Q: A histidine sits on a helix at this site, offering a ring to lean against and nitrogens for hydrogen bonds. What protein is it part of?

A: The target is the chemotaxis methylesterase CheB from candidate division NC10 bacterium CSP1-5, possibly just one domain of it. All structures and outcomes here are model predictions, and none is an experimental measurement.

Q: Here is the target: MKKIKILLANRPRMLREVVREIIEAQPDMEVVGEVPDPVELLVAVKDTVADAVILDLEDSEEPGLASHLLAGYPNLTIVGLAPNGKTAFVRPGRREIVDPTGANILSALRQASMSPCSSEEQVKKGESP

And here is the starting design, a 63-residue minibinder: NRIEIQRVVRLPRGPFAVRYRDIDRDEVIARFLFPDGSAEDTNGRRYPRPPRALRRFHARLVQ

This is the structural model for those sequences.
């Protein structure tokens, strides 16, 4: 069974630790590195053959780091996370996720790795952290 | 002014990605260096004329 290989590149250590725990609880996912430096991240994507990168939201927007990652690795999935608990996804021409729960992060990673976006199942409840 | 190049990565279809230390400010900086000599930071801010030391380093890379 193939595991989704994920690099964690969020700069805040506490955020990275939370995300790591969420991913490592999943049997179909593995963290292949923690690389909060953007230049080392570019090396790590190549070396680990990562399927996805989780970035700070500001590094996941275009133009910038996310654009260059996707240009070099067109099959790469990029997930941008805000430090204040919001989640935004950056894929070529793709959707936002507002709910900061681990379930929505995991769902986006699974959907991106297996097939093109097949639905826009956003949770539109007024949930607040 | 003075820089210490710490890491260089050539992207398959893109610019070089460079991490360097600005020695005088004691800051570590990441930049994408384009073939025309301009630079960009990780948030997409453009620098048409990056610092001279970085431009000289870039010229050696593309030579």
């Amino acid at each position: 069974m193939k595991k989704i290989k994920i690099l964690l590149a969020n700069r805040p250590r506490m955020l990275r630790e939370v995300v790591r725990e969420i991913i490592e609880a999943q049997p179909d996912m593995e963290v292949v590195g923690e690389v909060p430096d953007p230049v080392e991240l570019l090396v790590a994507v190549k070396d680990t053959v990562a399927d996805a990168v989780i970035l700070d939201l500001e590094d996941s927007e275009e133009p910038g780091l996310a654009s260059h990652l996707l240009a070099g690795y067109p099959n790469l999935t990029i997930v941008g996370l805000a430090p204040n608990g919001k989640t935004a996804f950056v894929r070529p021409g793709r959707r936002e996720i507002v709910d900061p729960t681990g379930a929505n992060i995991l769902s986006a990673l699974r959907q991106a790795s297996m097939s093109p976006c097949s639905s826009e199942e956003q949770v539109k409840k007024g949930e607040s952290p | 002014n003075r820089i210490e190049i710490q890491r260089v990565v050539r992207l398959p279809r893109g610019p070089f990605a460079v991490r360097y230390r600005d020695i005088d400010r004691d800051e570590v900086i990441a930049r994408f260096l384009f073939p025309d000599g301009s630079a960009e930071d990780t948030n997409g801010r453009r620098y048409p004329r990056p610092p001279r030391a970085l431009r000289r380093f870039h010229a050696r890379l593309v030579q």

How do they meet?

A: Several binder strands and a loop lie against the target's helices and loops. The histidine is the target's H68, near its nonpolar L42 and L65. Further along, the target's V39 and V43 sit beside its acidic D37 and E40. Both chains have an E40. Each variant is compared with the working design, the best so far.

Q: The binder's G44, in strand 5, grazes the target's P63 and G64. What does G44->M do?

A: It is predicted to diminish binding sharply, and the complex has no reliable placement. Glycine has no side chain, so methionine may crowd the target's loop or strain the binder's backbone.

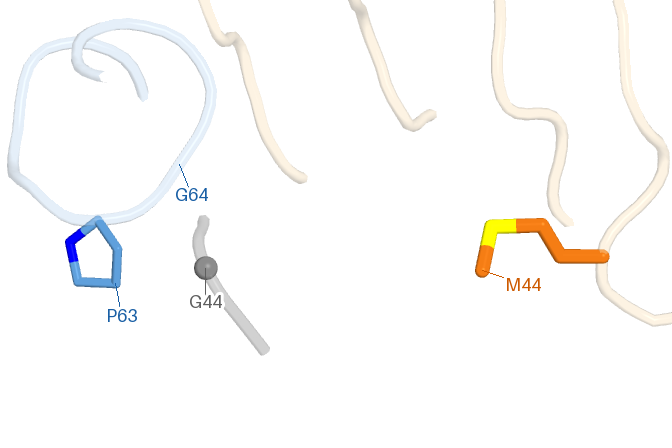
G44->M laid onto the earlier pose near the target's P63 and G64, with the old side chain gray, the new one orange and target residues blue. The close-ups each come from a single predicted structure, whose polar contacts are dashed; the text goes by what most predictions agree on, which may be fewer bonds.

Q: The binder's F32, in strand 3, rests against the target's L65 and H68. What about F32->M?

A: The modelled interface deteriorates badly, leaving no trustworthy pose. Methionine is also nonpolar, but a flexible chain probably cannot replace a broad, flat ring here.

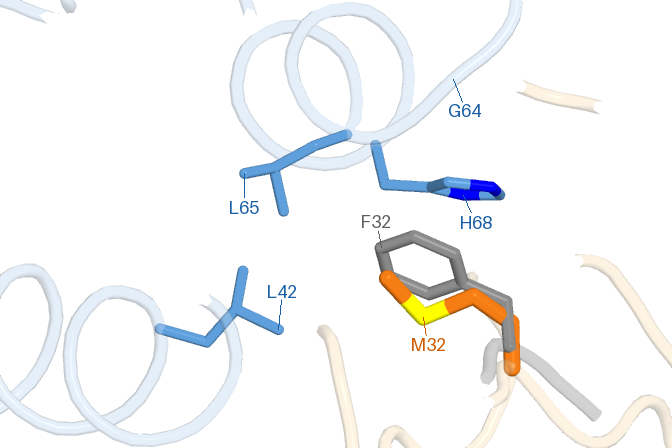
F32->M with the target's L42, G64, L65 and H68.

Q: The binder's V9, in strand 1, contacts the target's V39 and V43, while its F34, in strand 3, meets the target's H68. How do V9->I and F34->Q fare together?

A: The pair is predicted to be neutral and is not kept. I9 touches the target's L42 and V43, while Q34 only brushes the histidine. Both swaps may be tolerated, or one may offset the other.

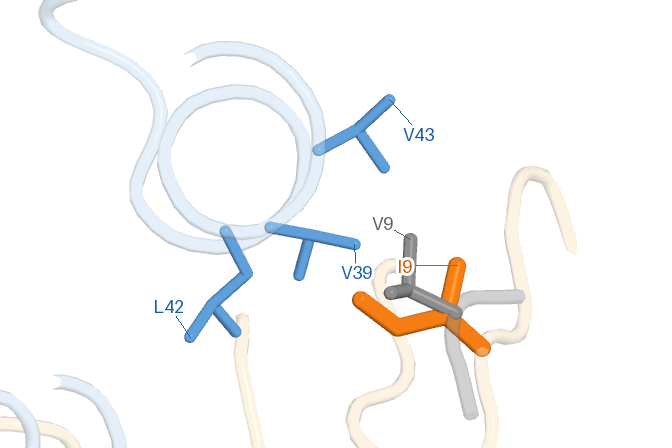
V9->I with the target's V39, L42 and V43.

Q: The binder's E40, in strand 4, hydrogen-bonds to the target's H68. What happens with E40->N?

A: This variant comes out far behind in the prediction, with no dependable pose. Asparagine is shorter and uncharged, and is plausibly a poorer partner for histidine than a carboxylate.

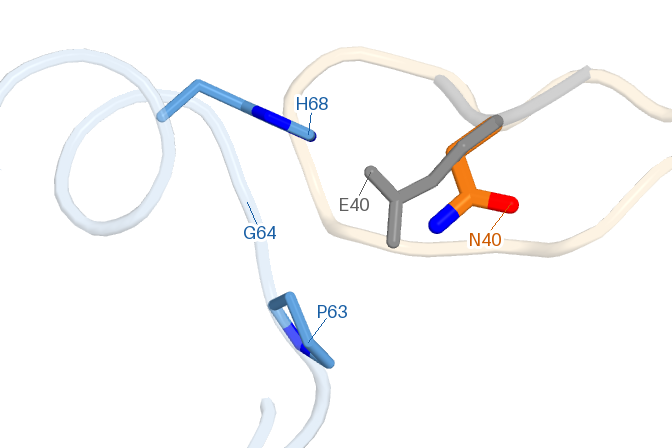
The binder's E40->N with the target's P63, G64 and H68.

Q: The binder's R7, in strand 1, lies against the target's V39 and forms a salt bridge with the target's E40. Suppose R7->E joins E40->R, at the binder's acid that bonds to the target's H68?

A: A much weaker binder is expected, and its position is uncertain. One swap puts an acid opposite an acid, and the other removes the histidine's carboxylate partner. Either could be responsible.

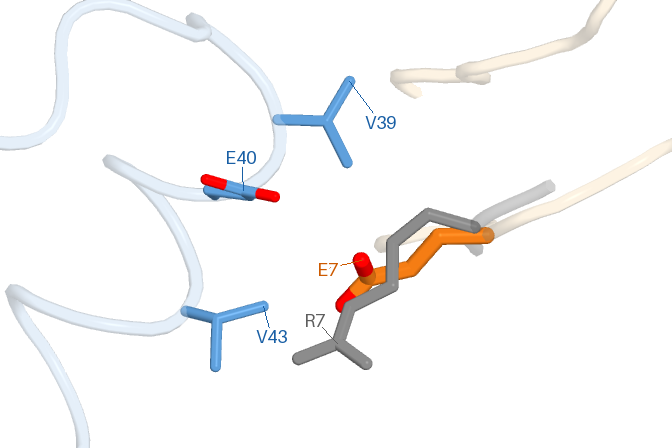
R7->E with the target's V39, E40 and V43.

Q: Back at the binder's G44, lightly touching the target's P63 and G64, what does G44->Y give?

A: It is predicted to be strongly deleterious, with no settled pose. Two quite different large side chains now fare alike, suggesting that this spot needs glycine's small size or backbone freedom.

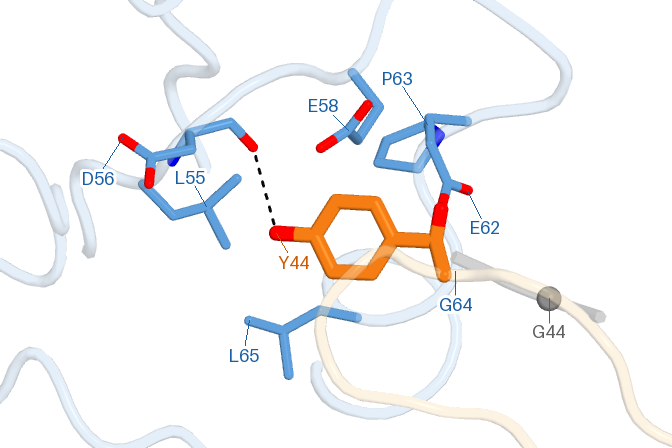
G44->Y with the target's L55, D56, E58, E62, P63, G64 and L65.

Q: The binder's P15, in strand 2, and its F34 both sit against the target's H68. What about P15->R with F34->Y?

A: The modelled interface improves, and this becomes the working design. Y34 keeps the ring contact and adds a hydrogen bond to the histidine, whereas R15 hardly reaches it. The new hydroxyl is an appealing explanation, but losing a proline from a strand could also help, and the swaps are not separated.

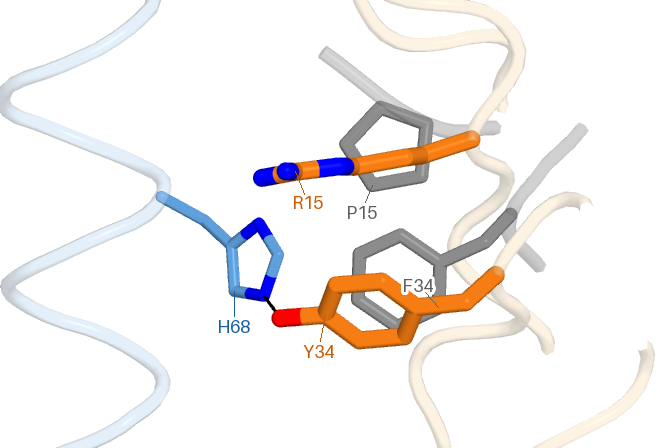
F34->Y and P15->R with the target's H68.

Q: The binder's R7 contacts the target's V39 and pairs with the target's E40. How does R7->K do?

A: The prediction shows essentially no change, so R7 stays. Lysine retains both the nonpolar contact and the salt bridge, which suggests that either long, positive side chain serves.

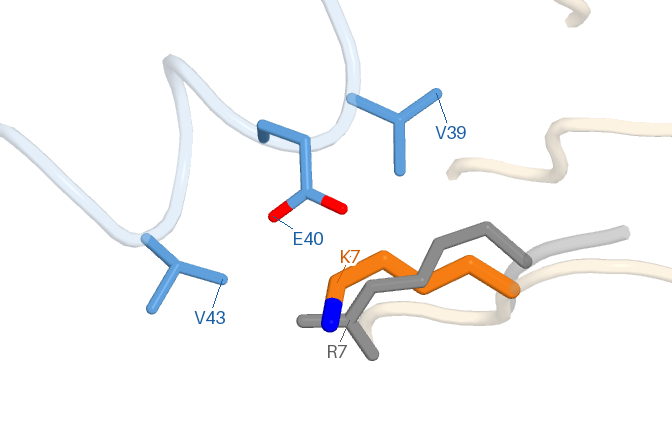
R7->K with the target's V39, E40 and V43.

Q: The binder's L11, in strand 1, leans on the target's L42, and its A30, in strand 3, skims the target's P38 and V39. What follows from L11->D with A30->G?

A: Together they are predicted to diminish binding greatly, and no credible pose emerges. Aspartate brings charge to a greasy contact, while glycine may loosen the strand. Their shares of the loss are unknown.

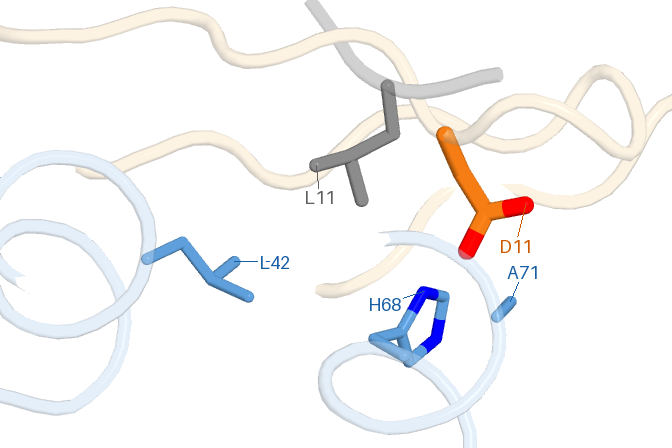
L11->D with the target's L42, H68 and A71.

Q: Consider R7->E with V9->T, where the binder's arginine pairs with the target's E40 and its valine touches the target's V39 and V43.

A: The variant falls far behind in the prediction and cannot be placed reliably. Charge repulsion is again plausible, but threonine also brings a hydroxyl to a nonpolar patch, so the charge reversal cannot take all the blame.

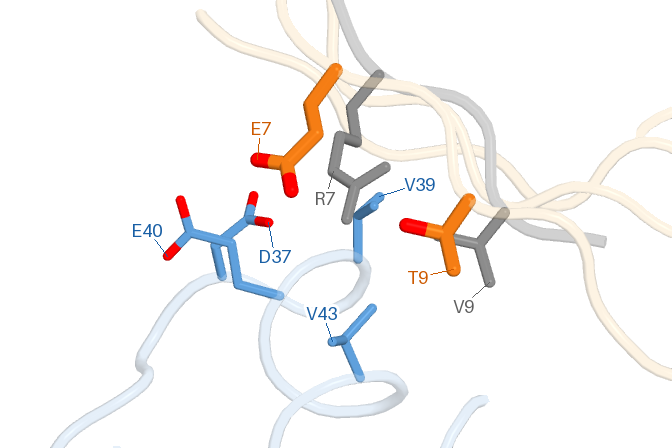
R7->E and V9->T with the target's D37, V39, E40 and V43.

Q: What if the binder's F32, against the target's L65 and H68, keeps a ring through F32->H?

A: That is expected to be a far weaker binder, with its pose left in doubt. A ring alone seems insufficient, probably because histidine is smaller and more polar than this leucine-lined spot prefers.

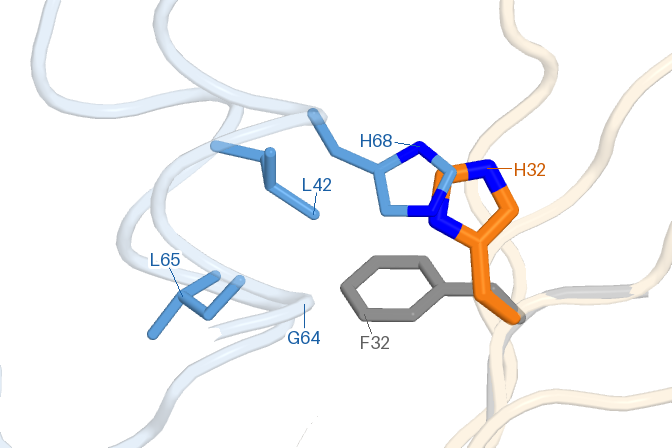
F32->H laid onto the earlier pose, with the target's L42, G64, L65 and H68.

Q: Now take R7->K with E40->K. The binder's R7 bridges to the target's E40, and the binder's E40 bonds to the target's H68.

A: The modelled interface deteriorates severely. K7 keeps its contacts, while K40 gives up the histidine for a salt bridge with the target's E62. Since R7->K alone is neutral, the swap at position 40 is the likely cause. The new salt bridge apparently cannot make up for the lost bond.

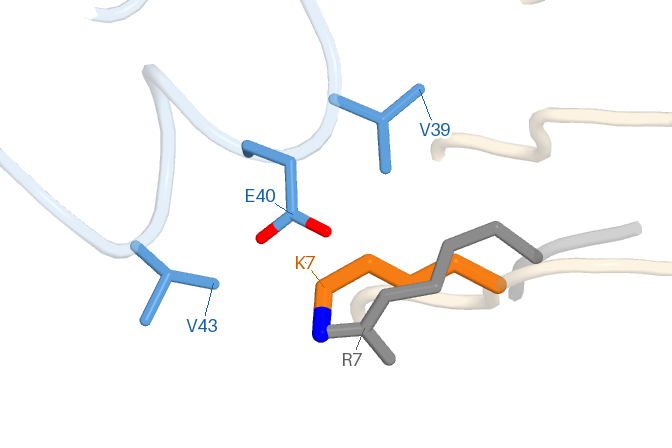
R7->K with the target's V39, E40 and V43.

Q: The binder's R15 just brushes the target's H68, to which the binder's E40 hydrogen-bonds. What about R15->V with E40->D?

A: This combination is predicted to be neutral, and the working design stands. V15 is equally marginal, and D40 preserves the hydrogen bond. Given the asparagine and lysine variants, the carboxylate appears to matter more than its reach, although the valine could mask a small cost.

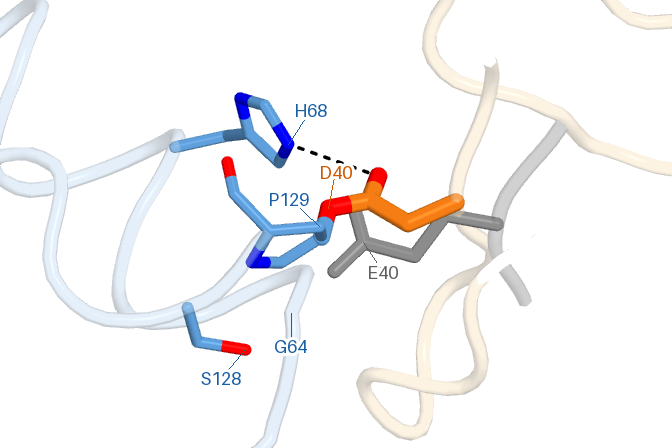
The binder's E40->D with the target's G64, H68, S128 and P129.

Q: And R15->L alone, at that same glancing contact with the target's H68?

A: It is predicted to boost binding, so L15 enters the working design. Leucine still only grazes the histidine, and the contacts do not explain the gain.

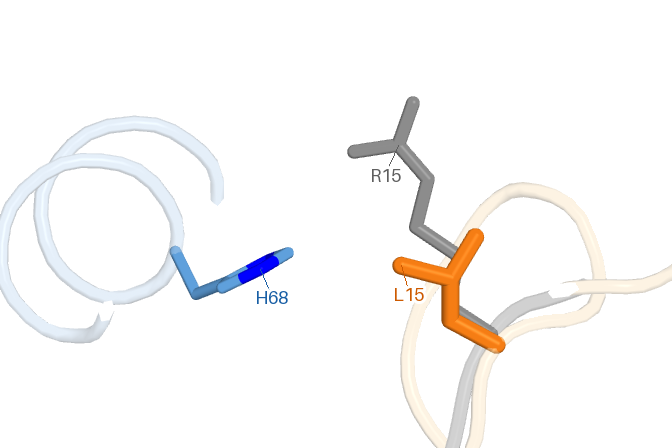
R15->L with the target's H68.

Q: The binder's R19, in strand 2, touches the target's V39 and forms salt bridges with the target's D37 and E40. How does R19->K fare?

A: It comes out a long way behind in the prediction. Lysine keeps those contacts, but neighbours shift. The binder's V9 loses the target's V39 and V43, its R7 trades packing against the target's E40 for V43, and its P12 gains the target's G72. Arginine's broad charged end may hold the strands in an alignment that lysine cannot maintain.

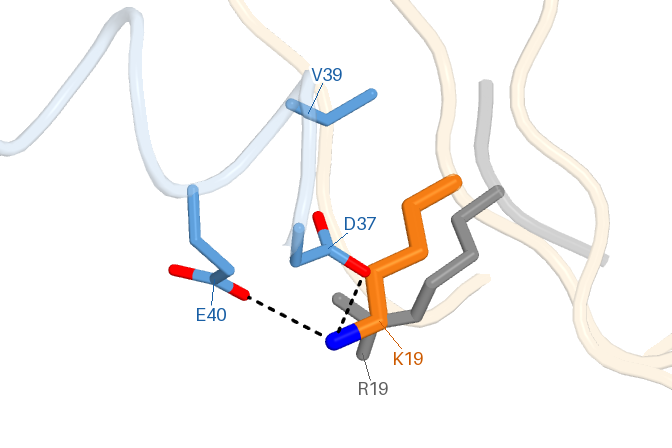
R19->K with the target's D37, V39 and E40.

Q: The binder's R10, in strand 1, has no lasting target contact, while its F32 now nestles against the target's L42, L65 and H68. What do R10->E and F32->Y do?

A: They are predicted to be highly deleterious. E10 remains out of contact, Y32 loses the target's L42, and the binder's T42 stops packing against the target's L65. A hydroxyl may fit poorly among these leucines, though the charge reversal could also disturb the binder.

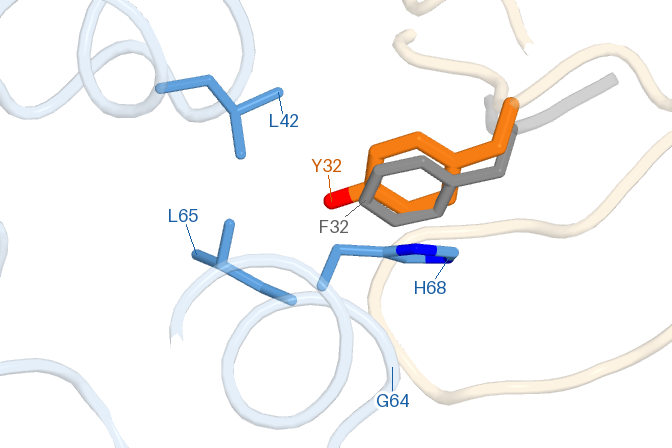
F32->Y with the target's L42, G64, L65 and H68.

Q: The binder's P12, in strand 1, makes no consistent target contact, and its D41, in strand 4, skims the target's G64. What of P12->L with D41->N?

A: A much weaker binder is expected. Both positions keep their marginal roles, and the binder's L15 even settles against the target's H68. The contacts do not account for the loss, which might arise within the binder's own fold.

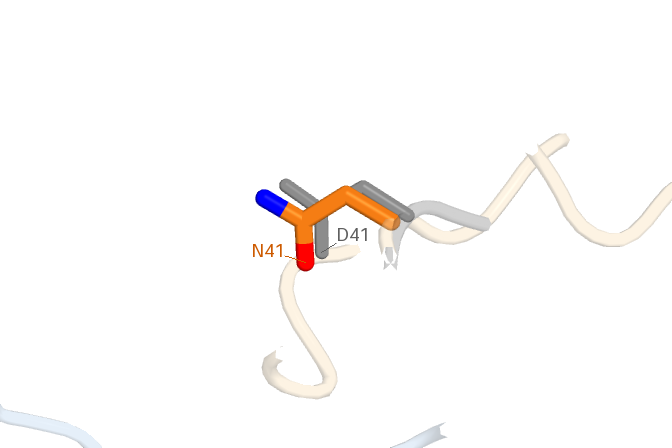
D41->N, with no target residue close enough to be drawn.

Q: The binder's A17, in strand 2, sits against the target's V39. What does A17->I bring?

A: The swap is predicted to diminish binding substantially, even though isoleucine reaches the target's L42 as well as V39. Its branched bulk may wedge apart surfaces that alanine lets close.

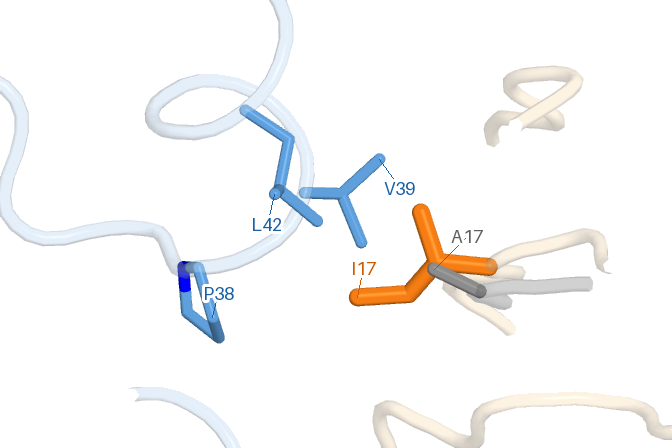
A17->I with the target's P38, V39 and L42.

Q: The binder's L15 lightly touches the target's H68, and its loop residue N43 rests on the target's E58. How about L15->I with N43->T?

A: The pair comes out ahead in the prediction and becomes the working design. I15 makes fuller contact with the histidine, and T43 stays against the glutamate. Closer packing may help, as may isoleucine's preference for strands, but neither swap is tested alone.

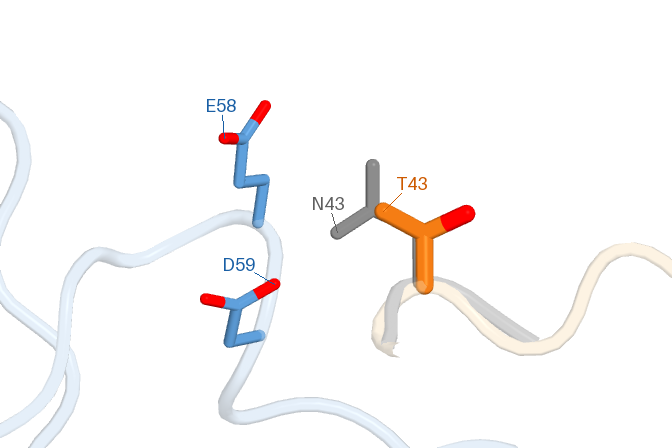
N43->T with the target's E58 and D59.

Q: Which design is best overall?

A: That latest one, which differs from the start by P15->I, F34->Y and N43->T. It is expected to be a much stronger binder than the starting design, and its modelled interface is confident.

Its sequence is: NRIEIQRVVRLPRGIFAVRYRDIDRDEVIARFLYPDGSAEDTTGRRYPRPPRALRRFHARLVQ

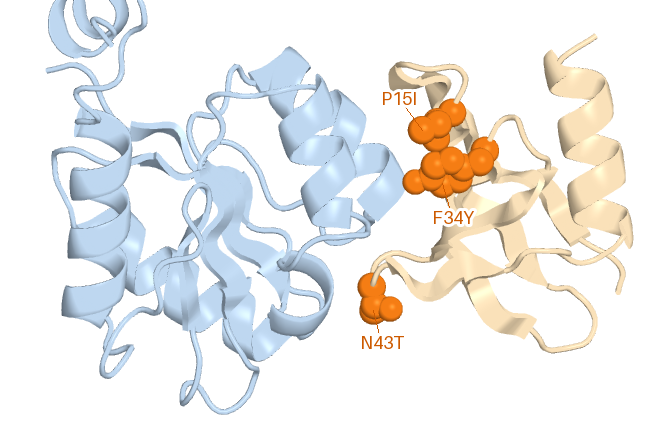
The whole final complex, with the target pale blue, the binder pale orange and the side chains that differ from the start as orange spheres.

Q: What does this target want from a binder?

A: Around the target's H68, the predictions favor a carboxylate at binder position 40, with tyrosine at 34 and isoleucine or leucine at 15. They favor phenylalanine at binder position 32, against the target's L42, L65 and H68, over methionine or histidine and probably over tyrosine.

Across the target's V39, L42 and V43, the favored binder has nonpolar side chains at 9 and 11 and a small alanine at 17. Facing the target's D37 and E40, it has arginine specifically at 19, and either arginine or lysine at 7. The binder's T42, never swapped, hydrogen-bonds to the target's D59 and to the backbone of the target's L65, while its T43 rests on the target's E58.

The predictions argue against bulk at binder positions 17 and 44 and against losing the acid at 40. Less certainly, because the swaps come in pairs, they disfavor an acid at 7 and polar side chains at 9 or 11.